# Designing a nanobody against a Helcococcus Ig-like protein

The target is a bacterial Ig-like domain-containing protein from Helcococcus, possibly represented here by just one domain.

Target sequence: MKTLKRLFSIGFAVILVSCSTNNQLNDFLPEDTSKKVTAIVKELKNNTIIYELRNNKDLNYTFSDFYIIYKLNNERNWEELSVNQNFKNILFKLKPSEFKEFELNLPENFTKNYKGIFRIRKPFVYDEKNEMENADMIFEIK

The binder is a 113-residue nanobody, numbered sequentially rather than by an antibody scheme.

Starting design: QVQLQESGGGLVQPGGSLRLSCAASGTTLSKNVVGWYRQAPGKERELVASIIRGRFTAYAESVEGRFTISRDNVKNTLYLQMNSLKPEDTAMYYCRDFDRKSWGQGTQVTVSS

This is the structural model for those sequences.
């Protein structure tokens, strides 16, 4: 009976991790992440993230190339990392119901030097209202 | 309360230059996300330039390379240097403090031969 209980506990934990790789990552999204624009990591290959921004509304939103990157620490708090010395100085619009893919190059050797759970925050604005919001996406480097 | 006052607009020929100013009170522009919008007649407002975290600038594609956003933290003033002006730059220009959700009254820029 002890072994069966331990097997259920171990299997339960493993199943939770396996079954919810993407869903568990979304559980780490901060309260203030926008639902108006969703950000999704599509691929992490080498040192490059392919991600999608999707406008879930019938309004125009404006983004820049700027982002903030965070690492989840051992206390389950987000810790901002010092990254990026070169953003493109271009604004772009995400039109109603539009989605676009983008590339993001992480700092040199980032995926070799870092393991864990990370979050990228993209600020954006609604041109016609006086509001700035944030789209967040989470990814893991195993 | 937050007050934003734009100035420096006017009539200019194509290829000319203008420098817009936005004097702020009741807010600290150096700490906020700030920018310049424009609105041409019959068009939606568009963000043309922004500063994020006091240092990261970005521009609409239509003005990149021609416009420069900057600020003077001592004077608490935001600037837009506009070079190589084109007729399509004709619009009312507004400065904005995104953290305080405020607009200025605007300053008219007219580019006409």
């Amino acid at each position: 009976m002890k072994t069966l209980k331990r097997l259920f506990s171990i299997g339960f934990a493993v199943i939770l991790v396996s079954c919810s790789t993407n869903n568990q990552l979304n559980d780490f999204l901060p309260e203030d992440t926008s639902k108006k624009v969703t950000a999704i990591v599509k691929e992490l290959k080498n040192n490059t993230i392919i991600y999608e921004l999707r406008n879930n509304k019938d309004l125009n939103y404006t983004f820049s190339d700027f982002y903030i990157i965070y690492k989840l620490n051992n206390e389950r708090n987000w810790e901002e990392l010092s990254v990026n010395q070169n953003f493109k100085n271009i604004l772009f619009k995400l039109k109603p119901s539009e989605f676009k893919e983008f590339e993001l190059n992480l700092p040199e050797n980032f995926t070799k030097n870092y393991k864990g759970i990370f979050r990228i925050r993209k600020p954006f604005v609604y041109d016609e209202k006086n509001e700035m919001e944030n789209a967040d996406m989470i990814f893991e480097i195993k | 309360q937050v007050q934003l006052q734009e100035s420096g607009g006017g009539l200019v020929q194509p290829g000319g230059s203008l420098r817009l100013s936005c004097a702020a009170s009741g807010t600290t522009l150096s700490k906020n996300v700030v920018g310049w919008y424009r609105q041409a007649p019959g068009k939606e407002r568009e963000l043309v330039a922004s500063i994020i975290r006091g240092r990261f600038t970005a521009y609409a594609e239509s003005v990149e390379g021609r416009f420069t956003i900057s600020r003077d933290n001592v004077k608490n003033t935001l600037y837009l240097q506009m070079n190589s002006l084109k007729p399509e730059d004709t619009a009312m220009y507004y400065c904005r403090d995104f953290d305080r959700k405020s607009w200025g009254q605007g300053t008219q820029v007219t580019v006409s031969s």

The site spans strands and loops. It includes a nonpolar patch around target F66, I68 and F87, a loop continuing through target N89, I90 and L91, and a largely polar stretch between target V125 and M132.

All structures and binding outcomes here come from computer prediction, not experiment. Each round mutates the current lead, the best nanobody so far, and is judged against it.

## Round 1

Problem: What do I52L in CDR2 and R100L in CDR3 do to the starting design?

Solution: Predicted affinity falls. Leucine at 52 rests against target F66, as isoleucine does. R100 has no stable contact, and its replacement only grazes target N130. The altered branching or the lost surface charge could be responsible, and both mutations are dropped.

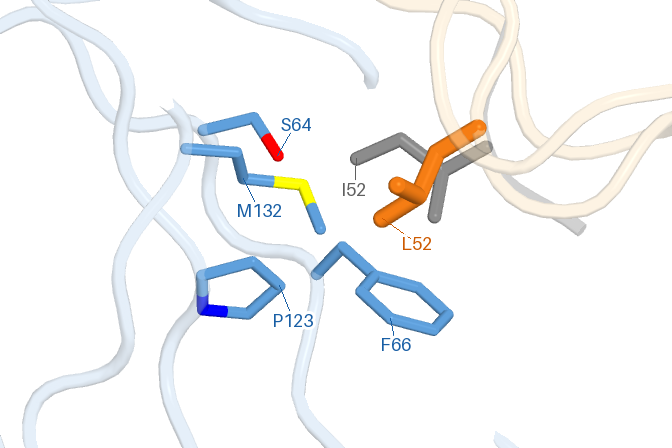
I52L beside target S64, F66, P123 and M132, with the old side chain gray, the new one orange and target residues blue. Each close-up shows one of several predicted models, with close polar atoms joined by dashes; the text counts only contacts that most of the models share.

## Round 2

Problem: How does adding a hydroxyl in CDR2, through F56Y, affect binding?

Solution: Predicted affinity rises, making this the current lead. Tyrosine lies against target F66 and F87 just as phenylalanine does, preserving an aromatic cluster. Its hydroxyl may suit a partly exposed ring edge, though no new hydrogen bond appears to explain the gain.

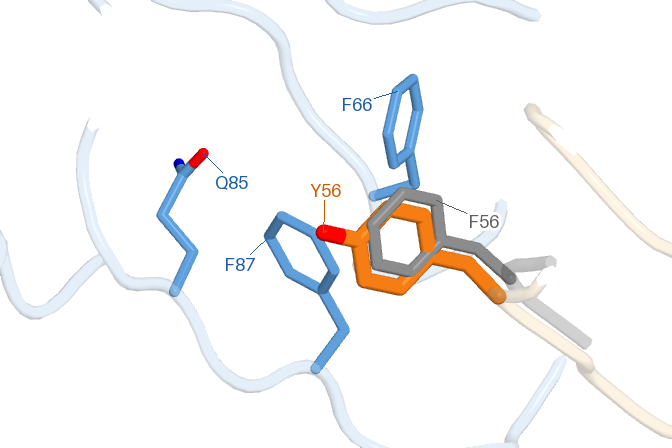
F56Y with target F66, Q85 and F87.

## Round 3

Problem: What follows from pairing Y59H in CDR2 with S102G in CDR3?

Solution: Predicted affinity falls sharply, and the lead stands. Histidine keeps tyrosine's backbone hydrogen bonding to target N89 and L91, while glycine gives up serine's faint touch on target N130.

Elsewhere, binder R96 loses its hydrogen bond to the target N130 backbone, binder E44 trades contact with target E128 for a hydrogen bond to target N60, and binder L47 meets target T62. The nanobody seems to shift, though either mutation could be the cause.

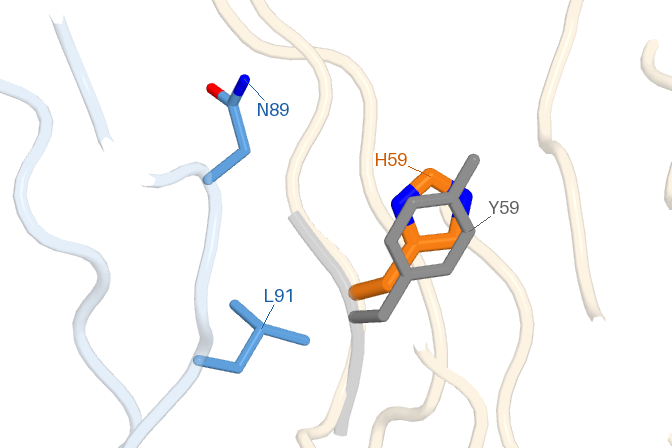
Y59H with target N89 and L91.

## Round 4

Problem: What happens when Y56R puts a positive charge in CDR2?

Solution: There is a large fall in predicted affinity, so Y56 stays. The nanobody no longer has a reliably predicted placement. A flexible, charged arginine is probably a poor substitute for a ring against target F66 and F87.

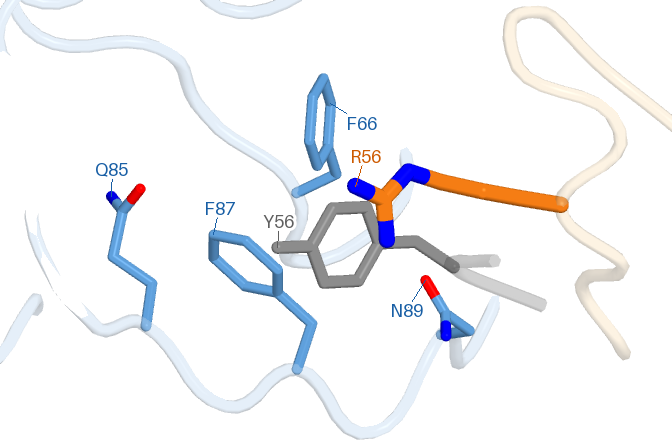
Y56R with target F66, Q85, F87 and N89.

## Round 5

Problem: How do the hydrophobic mutations Y56M in CDR2 and K101L in CDR3 fare?

Solution: Predicted affinity falls steeply, and neither is kept. Y56 sits against target F66 and F87 and K101 brushes target N130, but the variant's binding position is too uncertain to assign contacts. Methionine may lack the flat face the aromatic patch favors, although K101L could also contribute.

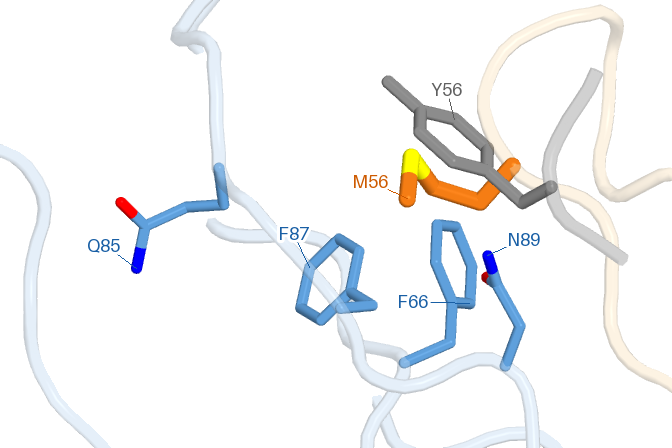
Y56M with target F66, Q85, F87 and N89.

## Round 6

Problem: What is the effect of R53Y/A58M, both in CDR2?

Solution: Predicted affinity falls a long way, leaving the lead unchanged. R53 lies along target F66 and I68 and forms a salt bridge with target E80, while A58 nestles against target N89 and L91. No dependable arrangement emerges for the variant. Tyrosine cannot supply the charge, and methionine may crowd the loop.

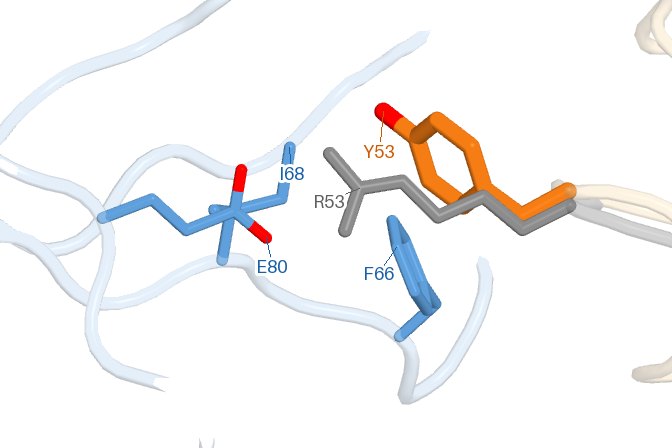
R53Y, with the variant overlaid on the earlier design's pose, beside target F66, I68 and E80.

## Round 7

Problem: How does CDR2 respond to I52V/T57E?

Solution: A large fall in predicted affinity rules the pair out. The shorter valine still meets target F66. T57 skims target K88 and N89, whereas glutamate skims only the latter and forms no salt bridge with the lysine. Binder E44 also loses contact with target E128. These modest changes do not explain so large a loss.

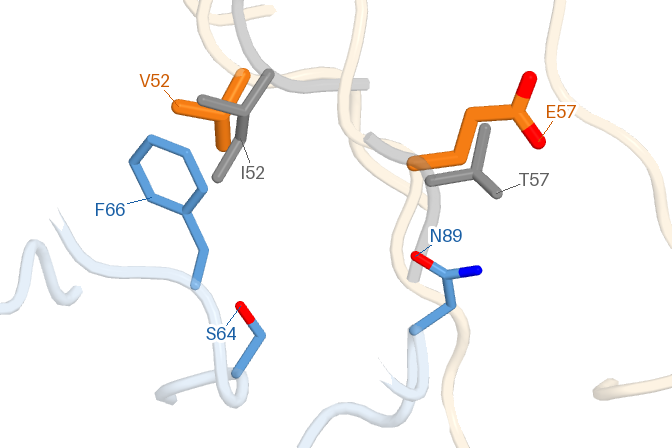
I52V/T57E with target S64, F66 and N89.

## Round 8

Problem: What comes of V33A/V34L, which shrinks one CDR1 residue and enlarges its neighbor?

Solution: Predicted affinity rises, and this becomes the current lead, with Y56 retained. Alanine keeps valine's contact with target M132, and neither residue at 34 steadily touches the target. Farther away, binder K101 gains a salt bridge with target E131. Repacking CDR1 may let CDR3 settle differently, but the two mutations cannot be credited separately.

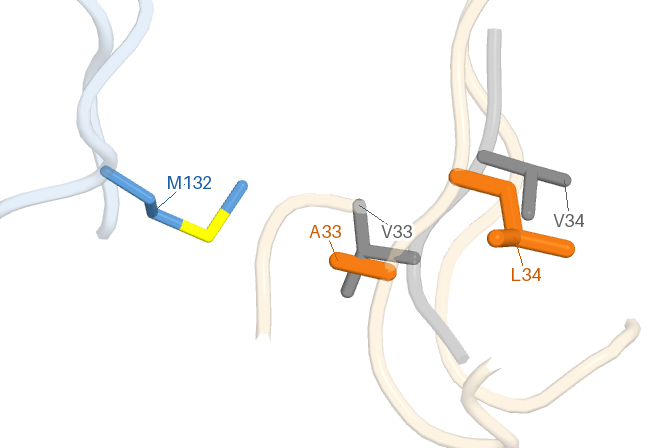
V33A/V34L with target M132.

## Round 9

Problem: What does K31D in CDR1 do together with F98W in CDR3?

Solution: Predicted affinity holds about level, so the lead stays. Position 31 has no lasting target contact with either charge. Tryptophan keeps phenylalanine's packing on target V125 and M132, reaches target E131 and hydrogen-bonds to the target N130 backbone. Meanwhile, binder K101 loses its salt bridge, so gains and losses may cancel.

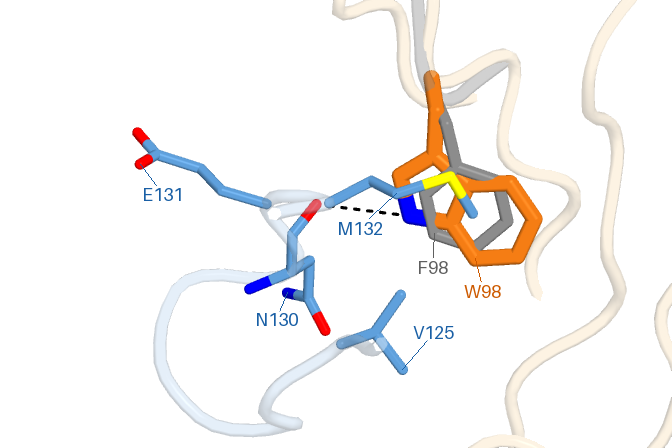
F98W with target V125, N130, E131 and M132.

## Round 10

Problem: How does the design take A33N in CDR1 with R53I in CDR2?

Solution: Predicted affinity falls heavily, and both are discarded. Asparagine still touches target M132, now joined by binder I52, but sets a polar group against a nonpolar partner. Isoleucine at 53 preserves the packing on target F66 and I68 without the salt bridge to target E80. Either change could be costly.

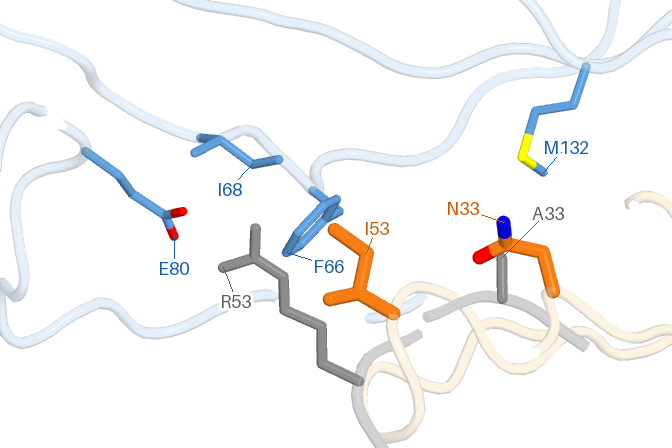
A33N/R53I with target F66, I68, E80 and M132.

## Round 11

Problem: What does F98W do on its own?

Solution: Predicted affinity is essentially unchanged, and F98 remains. Both rings cover target V125 and M132, and the extra contacts of round 9 do not recur. The salt bridge from binder K101 to target E131 disappears again, suggesting it contributes little. The similarity to round 9 also implies that K31D is roughly neutral.

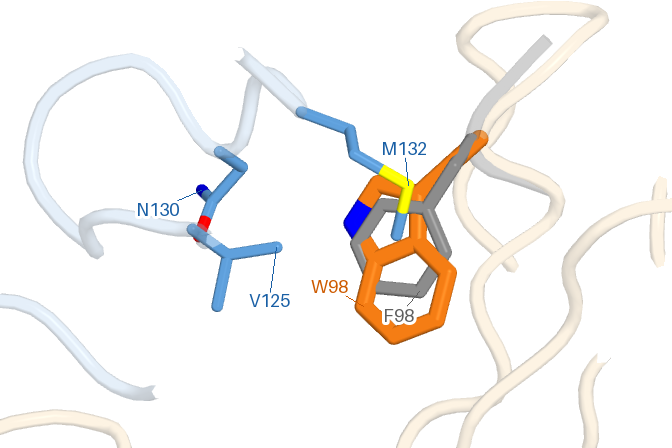
F98W with target V125, N130 and M132.

## Round 12

Problem: What happens when R96L removes a charge at the base of CDR3?

Solution: Predicted affinity stays about the same, and the mutation is not adopted. Arginine packs against target N130 and hydrogen-bonds to its backbone, while leucine keeps only the packing. That bond seems dispensable, perhaps because water can satisfy the backbone instead.

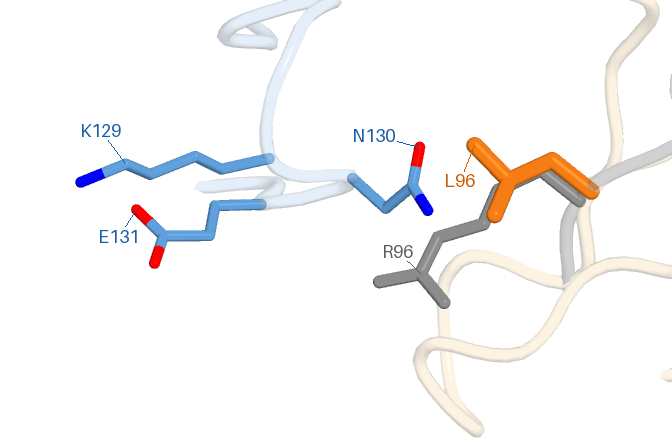
R96L with target K129, N130 and E131.

## Round 13

Problem: Where does I52Y/Y59F, adding one ring to CDR2 and removing the hydroxyl from another, take the design?

Solution: Predicted affinity falls, so the lead is retained. Tyrosine at 52 keeps the contact with target F66 and extends to target P123 and M132. Phenylalanine at 59 maintains the backbone bonding to target N89 and L91. Broader contact need not mean better fit: the new ring may crowd its neighbors, or the lost hydroxyl may matter.

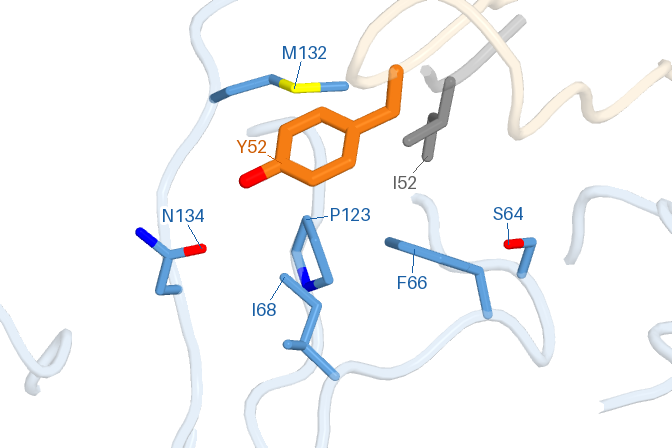
I52Y with target S64, F66, I68, P123, M132 and N134.

## Round 14

Problem: How do the bulkier CDR2 residues of Y56W/T57H perform?

Solution: Predicted affinity falls, and the pair is set aside. Tryptophan still lies against target F66 and F87. Histidine replaces threonine's glancing contacts with a backbone hydrogen bond to target N89, while binder K101 loses its salt bridge. The larger ring may fit less well, but its effect cannot be separated from that of T57H.

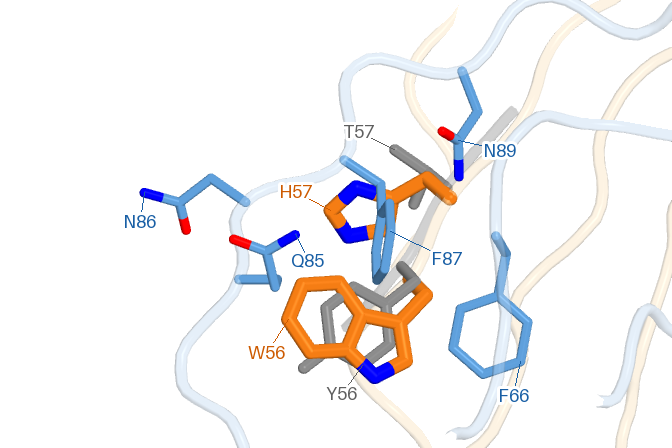
Y56W/T57H with target F66, Q85, N86, F87 and N89.

## Round 15

Problem: What results when Y56L/Y59V makes two CDR2 tyrosines aliphatic?

Solution: Predicted affinity falls by a wide margin, and both tyrosines stay. Leucine touches target F66 but loses target F87, consistent with a ring being needed to span them. Valine retains the backbone bonding to target N89 and L91 and may still share the blame. Binder E44 gains a hydrogen bond to target N60.

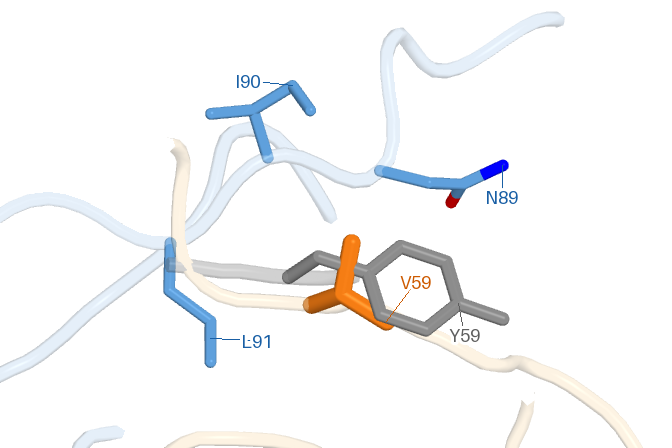
Y59V with target N89, I90 and L91.

## Round 16

Problem: What is the outcome of Y59Q in CDR2 with F98L in CDR3?

Solution: The pair is rejected because predicted affinity falls. Glutamine preserves the backbone bonding to target N89 and L91. Leucine stays against target V125 but exchanges packing on target M132 for a hydrogen bond between their backbones, and binder K101 loses its salt bridge. The loss of either ring could explain the result.

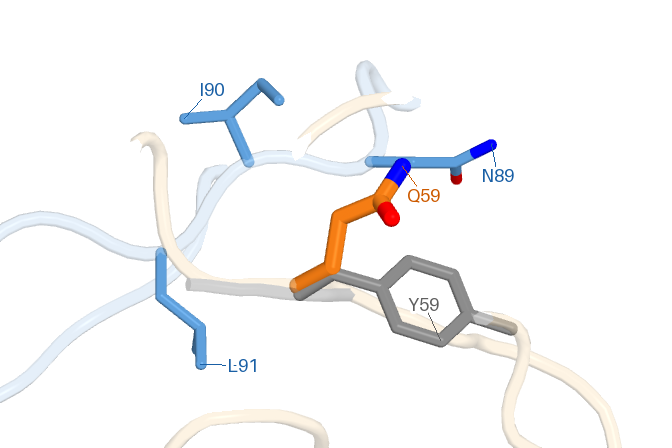
Y59Q with target N89, I90 and L91.

## Round 17

Problem: What does Y59N do with no other mutation alongside it?

Solution: Predicted affinity falls, so Y59 is kept. The backbone bonding to target N89 and L91 survives, while binder K101 loses a salt bridge that earlier seemed expendable. Contacts therefore explain little, but the side chain evidently matters. Tyrosine may brace the segment that pairs with the target loop.

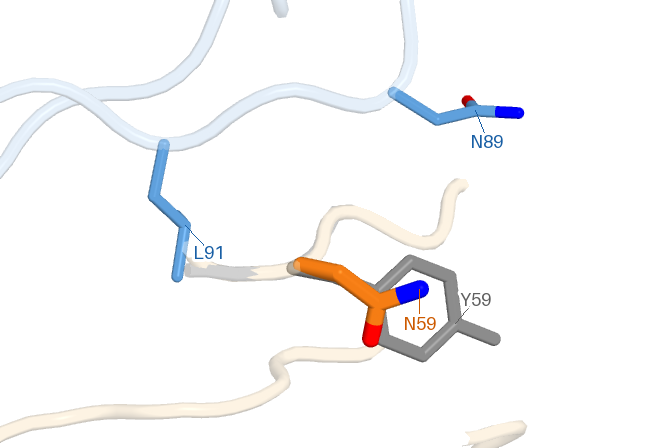
Y59N with target N89 and L91.

## Round 18

Problem: How does R53N, a short neutral replacement in CDR2, compare?

Solution: Predicted affinity falls, and R53 stays. Asparagine only brushes target F66, losing both target I68 and the salt bridge to target E80. Arginine probably suits this spot because its long stem covers nonpolar surface while its charged tip reaches the glutamate.

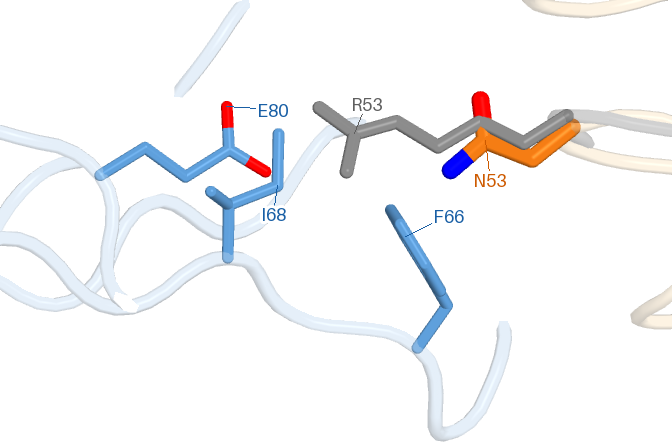
R53N with target F66, I68 and E80.

## What this target wants

The best design comes from round 8 and carries V33A/V34L/F56Y. Its predicted affinity is far above that of the starting design, and its interface is modelled with confidence.

Final design: QVQLQESGGGLVQPGGSLRLSCAASGTTLSKNALGWYRQAPGKERELVASIIRGRYTAYAESVEGRFTISRDNVKNTLYLQMNSLKPEDTAMYYCRDFDRKSWGQGTQVTVSS

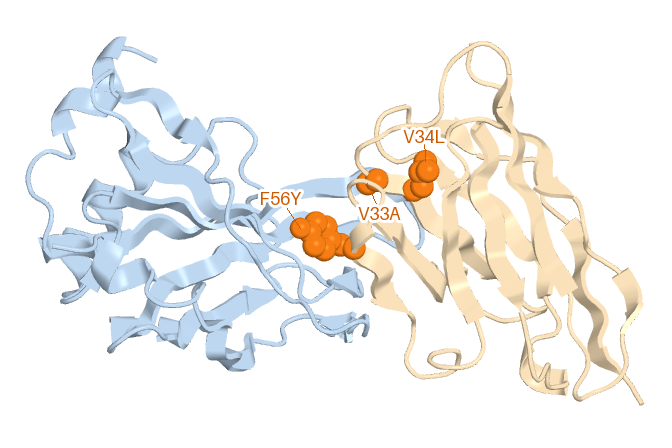
The final complex, with the target pale blue, the binder pale orange and side chains that differ from the start as orange spheres.

The predictions favor an interface built around CDR2. Binder position 56 does best with tyrosine against target F66 and F87, and position 53 with arginine, spanning target F66 and I68 to reach target E80. Position 59 bonds through its backbone to target N89 and L91, yet still prefers tyrosine. Isoleucine at 52 and a small alanine at 58 also look worth keeping, although they are only tested in paired mutations.

In CDR1, the predictions favor A33 against target M132, together with L34. CDR3 appears more forgiving: phenylalanine or tryptophan at 98 covers target V125 and M132, and arginine or leucine at 96 rests on target N130. The binder's framework completes the interface, with Y37 on target D127, L47 on target L91, E64 on target I90 and W103 on target N130.

The predictions argue against removing the ring at 56, the long positive side chain at 53 or the tyrosine at 59. They also caution against choosing mutations merely for added contacts, since none of the larger side chains tried at the interface comes with higher predicted affinity, apart from the single hydroxyl added by F56Y.